The target is a DUF3616 domain-containing protein from Micrococcales, possibly a single domain of it.

Target sequence: MLGDRVFIGLRGPVLRGWAMIVELKVGDGSNIEPQPIGPGNRRYRKHFLDLRGLGVRDLCRHGDDLLVLAGPAMELDGRTAVFRWRGALTSQEEAVLHTGELRCEFDVAFGKGQDRAEGITVLEDGRKALVVFDTPADERKRGHHGVRADVFDLRK

Starting minibinder: NFPSIDDDNSSDRWPSGSEEVARKIAKILYQPLKEEGDEELLEVFIEQLKQFGVSRLVLLRVKN

Predicted structure:
């Protein structure tokens, strides 16, 4: 296969309750052109994910899977969660993923109020994920600096 | 909001969260959506850009 796969997550709005991830295939070079990848030589794939009304806030790779940081689709604060799209990187087809096909790995906003989780990455050992949060404006006014982060286990 | 979350184990992430890269990707997605007449997805994409700007477009590059 020539070129790299690019997954584009849409924070919102959701489409009839579906979160959207659009996939492109692009080659190297200064003039990036999308290549045929979808049905009928369409130059994108569209993936529909039932994230229970949430949109896509970030994506990261974990082996052959994608971790999906999901949160409110609009500018509202609310619960966030991380879902696993198993086999996303081995699939060459458009996905329609219902609740049973998306494992919720963990909730992020549980317990301590409304954190604004905005990023996720897998740590070097492959066993933990780092979730980072946007600093609220009132904390910045009080002189708080730096990025808040939490670590979550990625086990079973 | 997270320009510095970039580690070596995330080699599949787009290099440094450049707004320039996000604008390029948005342009190359827009044209195929329009050509296919995928009006619902195009509308969602445009609304995403209006509400959140290009900087909030989530991009993950997976190298071949």
């Amino acid at each position: 296969m020539l070129g790299d796969r690019v997954f584009i997550g849409l924070r919102g709005p959701v489409l009839r309750g579906w979160a959207m991830i659009v996939e492109l295939k692009v080659g190297d070079g200064s003039n990036i052109e999308p290549q045929p990848i979808g049905p009928g030589n369409r130059r994108y794939r569209k993936h529909f994910l039932d994230l229970r009304g949430l949109g896509v806030r970030d994506l990261c790779r974990h082996g052959d899977d994608l971790l999906v940081l999901a949160g409110p689709a609009m500018e509202l604060d609310g619960r966030t969660a991380v879902f696993r799209w198993r086999g996303a990187l081995t699939s060459q087809e458009e996905a329609v993923l219902h609740t049973g096909e998306l494992r919720c790995e963990f909730d992020v906003a549980f317990g301590k109020g409304q954190d604004r989780a905005e990023g996720i990455t897998v740590l070097e050992d492959g066993r933990k994920a780092l979730v980072v949060f946007d600093t609220p404006a009132d904390e910045r006014k009080r002189g708080h600096h730096g990025v808040r982060a939490d670590v979550f286990d990625l086990r079973k | 909001n997270f320009p510095s979350i970039d580690d070596d184990n995330s080699s599949d992430r787009w290099p440094s969260g450049s707004e320039e890269v996000a604008r390029k990707i948005a342009k190359i997605l827009y044209q195929p959506l329009k050509e296919e007449g995928d009006e619902e997805l195009l509308e969602v994409f445009i609304e995403q850009l209006k509400q959140f700007g290009v900087s909030r477009l989530v991009l993950l590059r997976v190298k071949n």

All structures and binding outcomes described here were predicted by computer, and none was measured in an experiment.

The first step changed the binder's D to P at position 7, L to N at position 33 and R to Q at position 56. The variant scored far below the starting design, the initial parent sequence, and could not be placed reliably on the target. D7 had made no lasting contact, but L33 in the first helix had rested against target Y44, and loop residue R56 had formed a salt bridge with target E118. Polar N probably suited the aromatic ring less well, though any of the three mutations could have contributed.

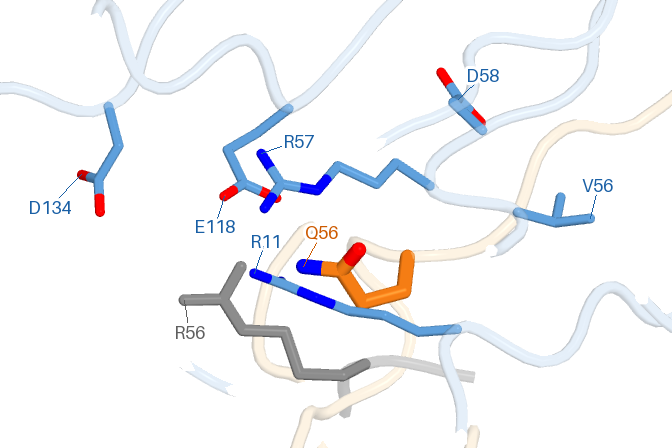
R to Q at position 56, overlaid on the parent's pose near target R11 and E118, with the old side chain gray, the new one orange and target residues blue. Dashes in these pictures mark polar contacts in a single prediction; the description keeps to bonds found in a majority of the models.

Next came D to E at position 12, R to H at position 61 and V to D at position 62, which gave a poorer predicted binder. Loop position 12 lost its salt bridge to target R61. On the binder's strand, H61 replaced a salt bridge to target D4 with a hydrogen bond. D62 kept its backbone bond to target R5 and paired with target R61, but left target F7. A charge was plausibly a poor substitute for valine beside that hydrophobic ring.

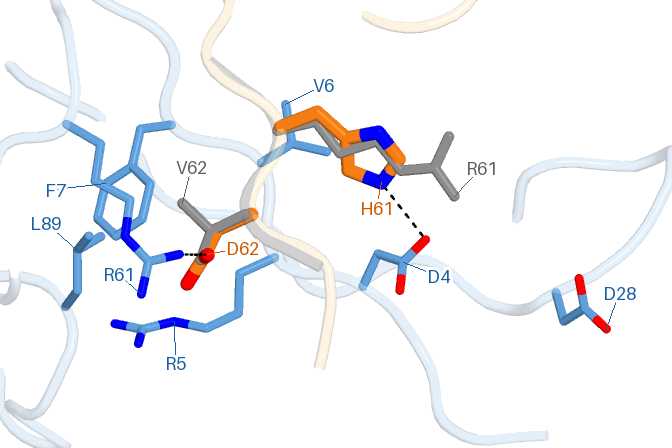
V to D at position 62 and R to H at position 61, with target D4, R5, F7, R61 and L89.

With N to Q at position 1, L to R at position 29 and E to R at position 35, the design was predicted to bind far worse, and its placement became uncertain. N1 had been free of steady contacts. In the first helix, L29 had nestled among target V22, L24 and Y44, while E35 had paired with target R43. The arginines would have put charge into a hydrophobic patch and turned an attraction into a repulsion.

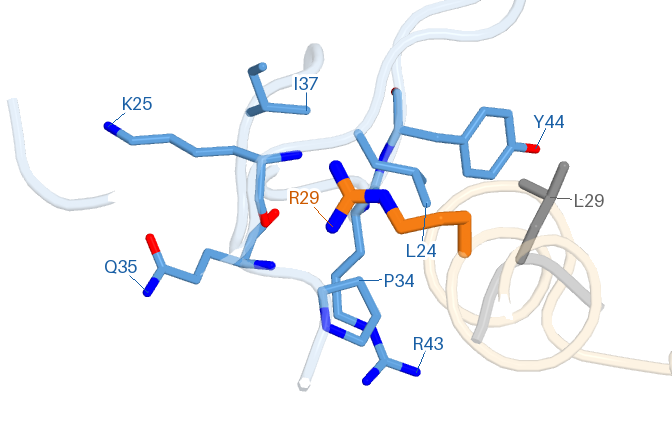
L to R at position 29, overlaid on the parent's pose near target L24, P34 and Y44.

The fourth step combined E to A at position 40, Q to G at position 51 and L to Y at position 60, and was predicted to diminish binding sharply. The second helix lost E40's contacts with target L15 and R16, including a salt bridge, and Q51's contact with target M74. Glycine may also have loosened that helix. On the strand, Y60 kept its backbone bond to target F7 and reached target R61 and L66, but those additions did not rescue the combination.

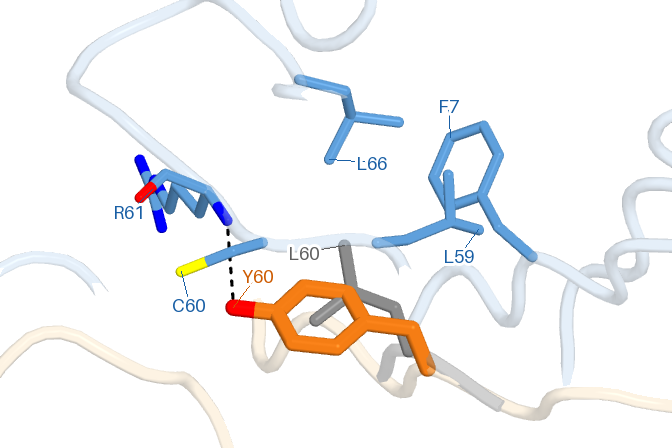
L to Y at position 60, beside target F7, L59, C60, R61 and L66.

Mutating E to R at position 36, L to I at position 60 and N to L at position 64 made the design much less likely to bind, by the model. The binder shifted on the target. R36 lost contact with target Y44, and binder E35 lost its salt bridge to target R43. I60 stayed paired with target F7, while the terminal L64 traded a hydrogen bond with target D4 for contact with target R5. Placing arginine beside the target's R42 and R43 may have encouraged the shift.

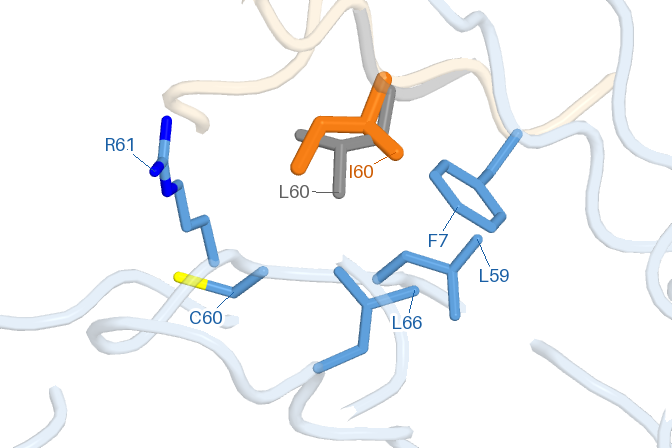
L to I at position 60, with target F7, L59, C60 and R61.

The sixth step, E to L at position 36, E to A at position 40 and Q to H at position 48, scored below the parent sequence. L36 still lay against target R42 and Y44, and H48 preserved the second helix's hydrogen bonds to the backbone of target R11 and G12. The clearest loss was at position 40, where alanine reached neither target L15 nor R16. Removing two negative charges probably also weakened attraction to this arginine-rich surface.

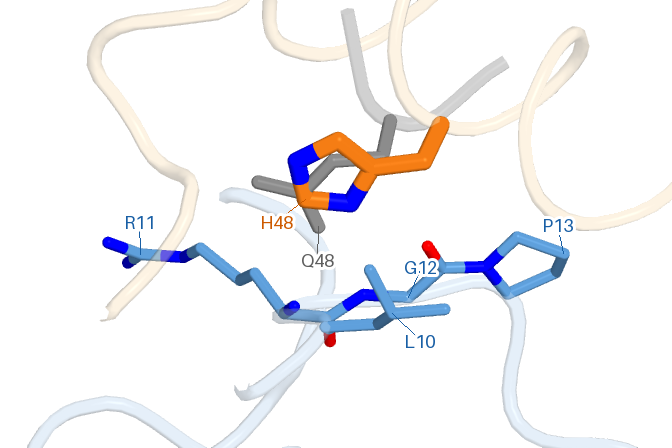
Q to H at position 48, facing target L10, R11, G12 and P13.

After N to G at position 9 and F to W at position 52, predicted binding was about unchanged, and the parent sequence was retained. N9 had only grazed the target. W52, in the second helix, kept phenylalanine's contacts with target R11, M74 and E75, though not G12. This site appeared to tolerate a larger ring without rewarding it.

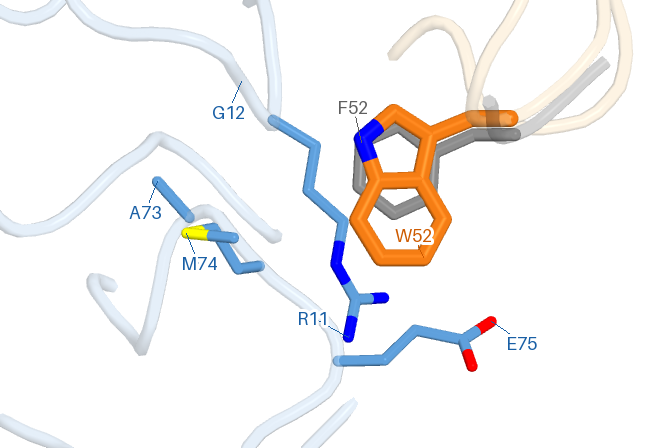
F to W at position 52, among target R11, G12, M74 and E75.

L to E at position 33, L to D at position 41 and V to A at position 58 together produced a far poorer predicted binder, with no dependable docking position. L33 had covered target Y44, and L41 in the second helix had lain against target M20, V22 and K46. V58, just before the binder's strand, had contacted target G9 and R57 through L59. Charging two hydrophobic residues and shortening another likely removed too much nonpolar contact.

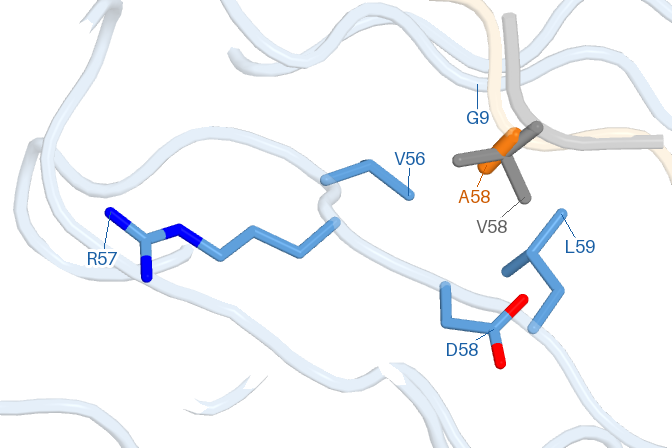
V to A at position 58, overlaid on the parent's pose near target G9, R57, D58 and L59.

The ninth step introduced F to R at position 2 and E to V at position 40, and the result was predicted to bind worse. Near the binder's N-terminus, F2 had sat against target V132 and V147, whereas R2 found no steady partner. V40 merely brushed target L15 and could not form a salt bridge with target R16. Either loss could have accounted for the decline.

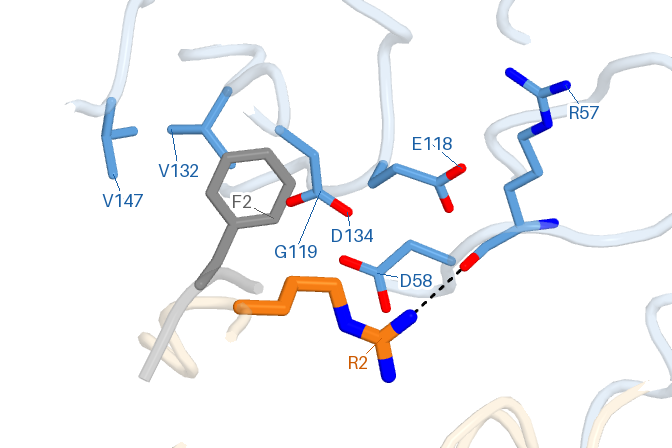
F to R at position 2, near target V132 and V147.

A variant with L to I at position 29, L to V at position 41 and L to T at position 57 scored far below the parent sequence. I29 gained target I8 and kept L24, but lost V22 and Y44. V41 retained only target M20, and loop residue T57 scarcely reached target I8. All three replacements branch close to the backbone, which suggested that leucine's shape and reach mattered as well as its hydrophobicity.

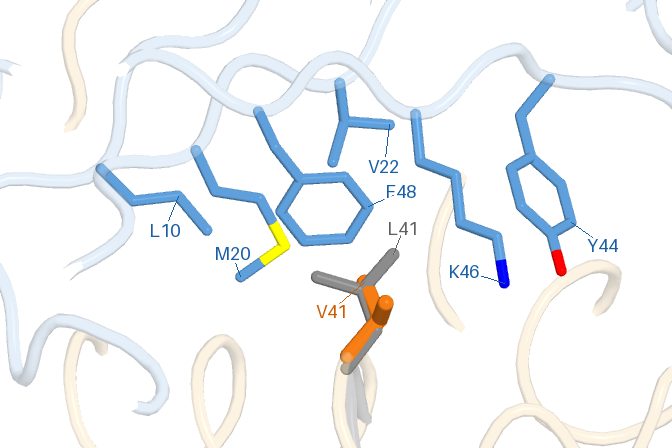
L to V at position 41, with target M20, V22 and K46.

Changing E to R at position 40 and L to V at position 57 was predicted to diminish binding greatly, and left the binder's location unresolved. E40 had paired with target R16, so arginine would have set like charges together. L57 had leaned on target I8, which the shorter valine may have struggled to reach.

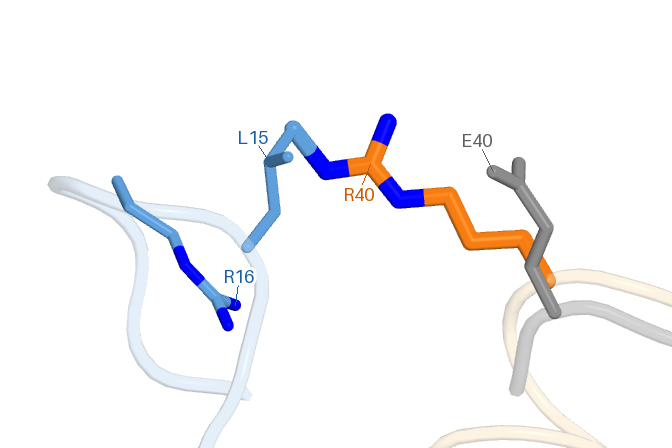
E to R at position 40, overlaid on the parent's pose beside target L15 and R16.

The twelfth step made E to I at position 40, L to S at position 41 and V to Y at position 58. By the model, this design was far less likely to bind, and no trustworthy complex emerged. Isoleucine could not replace the salt bridge to target R16, and small, polar serine was ill-suited to covering target M20 and V22. Tyrosine may also have crowded the space by target G9, where V58 had made a backbone hydrogen bond.

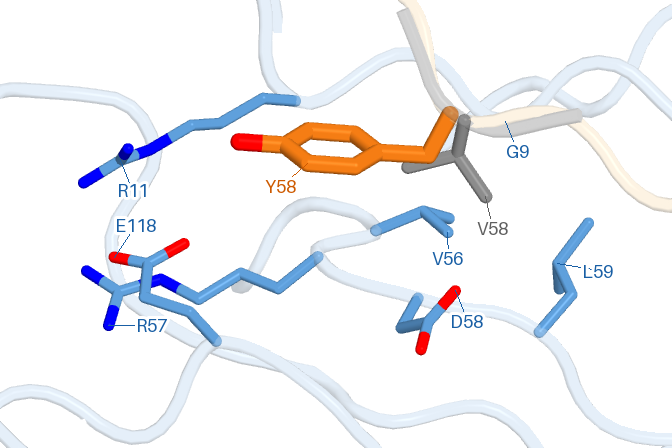
V to Y at position 58, overlaid on the parent's pose near target G9, R57, D58 and L59.

N to R at position 1 with Q to Y at position 48 yielded a poorer predicted binder. Position 1 still had no steady partner. Y48 kept the hydrogen bond to the backbone of target R11 but lost the one to G12. Nearby, binder E47 left target P13 and binder F52 left target R11, so the bulky ring may have disturbed the helix's fit against this loop.

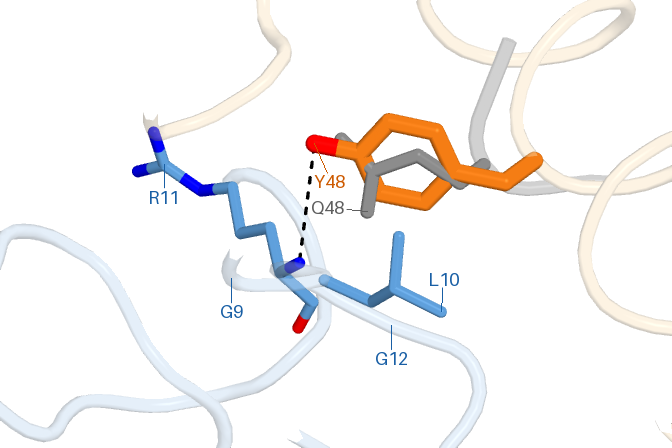
Q to Y at position 48, against target L10, R11 and G12.

Q to E at position 48 with Q to R at position 51 scored above the parent sequence and replaced it. E48 kept glutamine's contacts with target L10 and R11 and its bonds to the backbone of R11 and G12. R51 touched target P13, where glutamine had touched M74, and binder R56 and V58 gained contacts with target R11. Glutamate's charge may have suited the backbone NH groups of this positive loop, although neither mutation was tried alone.

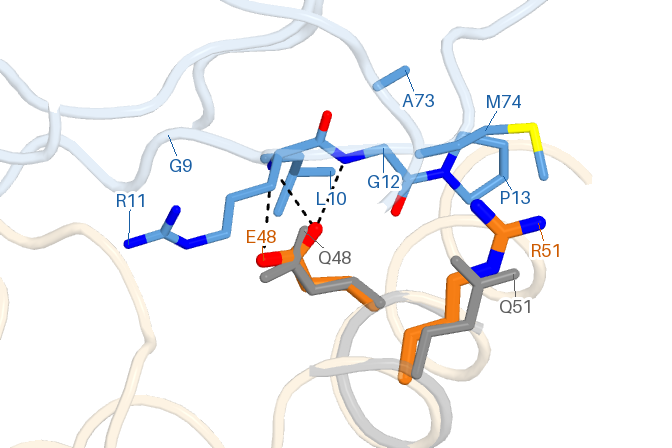
Q to E at position 48 and Q to R at position 51, with target R11, G12, P13 and M74.

On this new parent sequence, S to E at position 4, R to M at position 56 and L to F at position 57 were predicted to diminish binding substantially. Position 4 remained without a steady contact. M56 bonded to target R11 through the backbone but lost the salt bridge to target E118. F57 kept target I8 and added L10. These modest contact changes did not explain so large a drop.

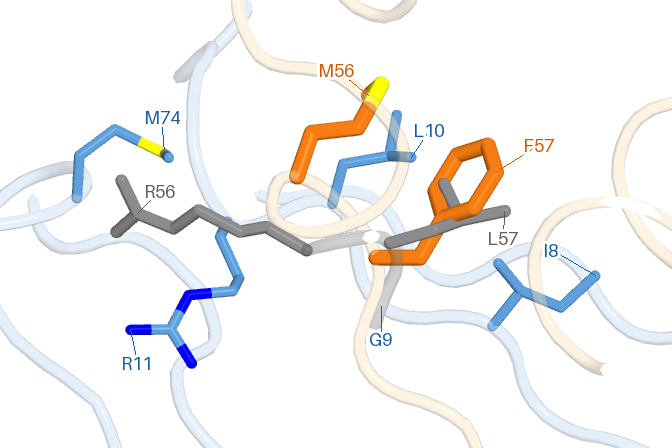
R to M at position 56 and L to F at position 57, with the parent overlaid on the new pose near target I8, L10 and R11.

The sixteenth step, L to K at position 41 and V to L at position 58, was predicted to bind much worse, and the model could not settle on a placement. Lysine would have brought positive charge against target M20 and beside target K46. Leucine may have been too long for valine's site by target G9, but its effect could not be separated from the loss of L41.

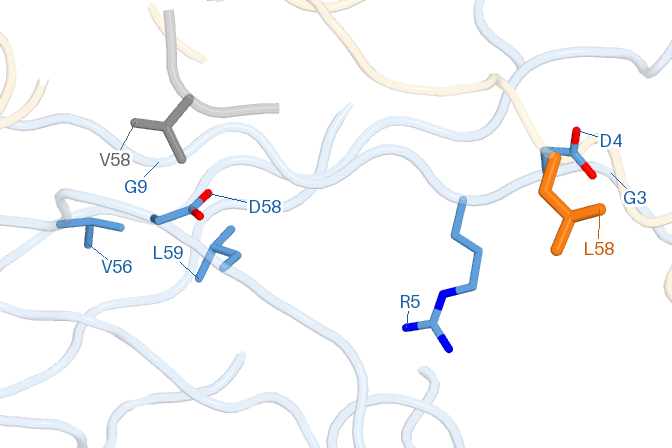
V to L at position 58, overlaid on the parent's pose near target G9, V56, D58 and L59.

With F to L at position 45, F to Y at position 52 and L to Q at position 60, the design was less likely to bind, by the model. Position 45 in the second helix lost its faint contact with target L10. Y52 and Q60 added hydrogen bonds to the backbone of target M74 and R61, respectively, and Q60 stayed paired with target F7. The contacts offered little explanation, though burying polar glutamine by target L59 and L66 may have been costly.

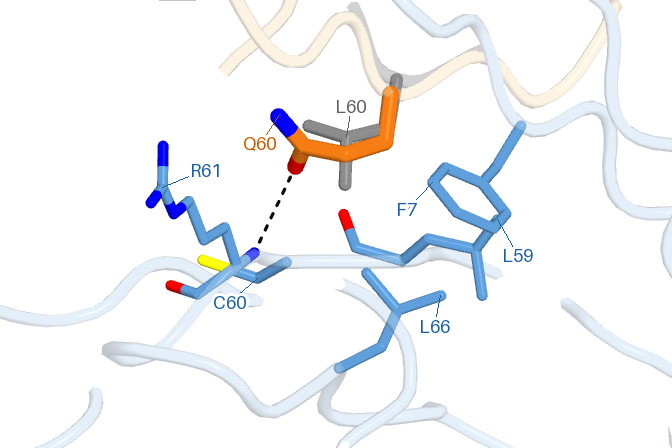
L to Q at position 60, beside target F7, L59, R61 and L66.

P to T at position 32, R to S at position 56 and V to P at position 58 were predicted to boost binding, and all three were carried forward. T32 still rested on target R43 and Y44, while binder E36 gained a salt bridge and a hydrogen bond with target R43. Removing proline may have relaxed the first helix. S56 gave up the salt bridge to target E118 but also removed a positive charge close to target R11. P58 kept the backbone bond to target G9 and touched R11, V56 and R57, perhaps stiffening the approach to the strand. No single mutation could be credited.

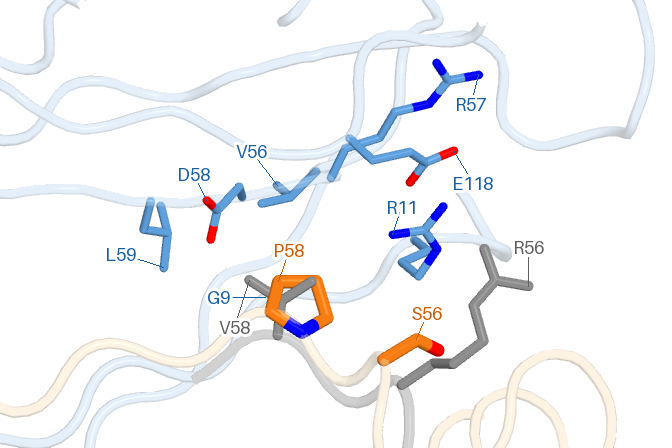
V to P at position 58 and R to S at position 56, with target G9, R11, V56, R57 and E118.

This design was the best overall. Carrying T32, E48, R51, S56 and P58, it was predicted to bind far better than the starting minibinder, with a confidently modelled interface.

Final sequence: NFPSIDDDNSSDRWPSGSEEVARKIAKILYQTLKEEGDEELLEVFIEELKRFGVSSLPLLRVKN

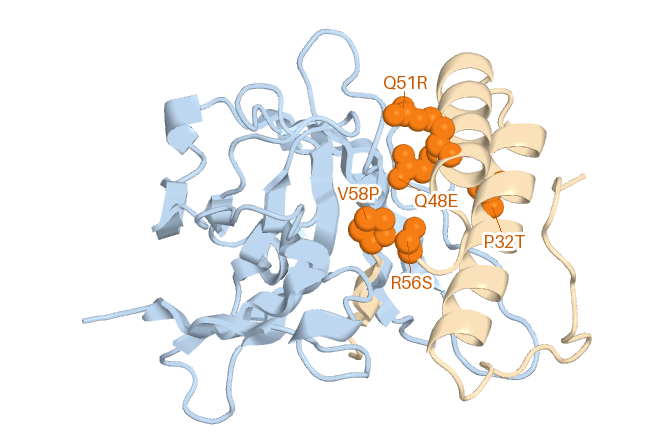
The final complex, with the target pale blue, the binder pale orange and side chains that differ from the start shown as orange spheres.

For this target, the predictions favored a binder that paired along its strand, with backbone bonds from binder positions 58, 60 and 62 to target G9, F7 and R5. The preferred side chains were compact proline or valine at 58, leucine at 60, valine at 62, and arginine at 61 facing target D4. They also favored leucines at binder positions 29, 33, 41 and 57, covering target I8, M20, V22, L24 and Y44.

Around that hydrophobic center, the predictions favored acidic binder residues: E35 and E36 by target R43, D38 by target K46, E40 by target R16, and E48 at the backbone of target R11 and G12. Position 52 accepted phenylalanine or tryptophan, and position 56 did not require arginine. Because mutations always came in groups, each preference remained an inference. The patterns to avoid were charging or shortening the central leucines, removing or reversing the acidic charges, and placing bulky rings at positions 48 or 58.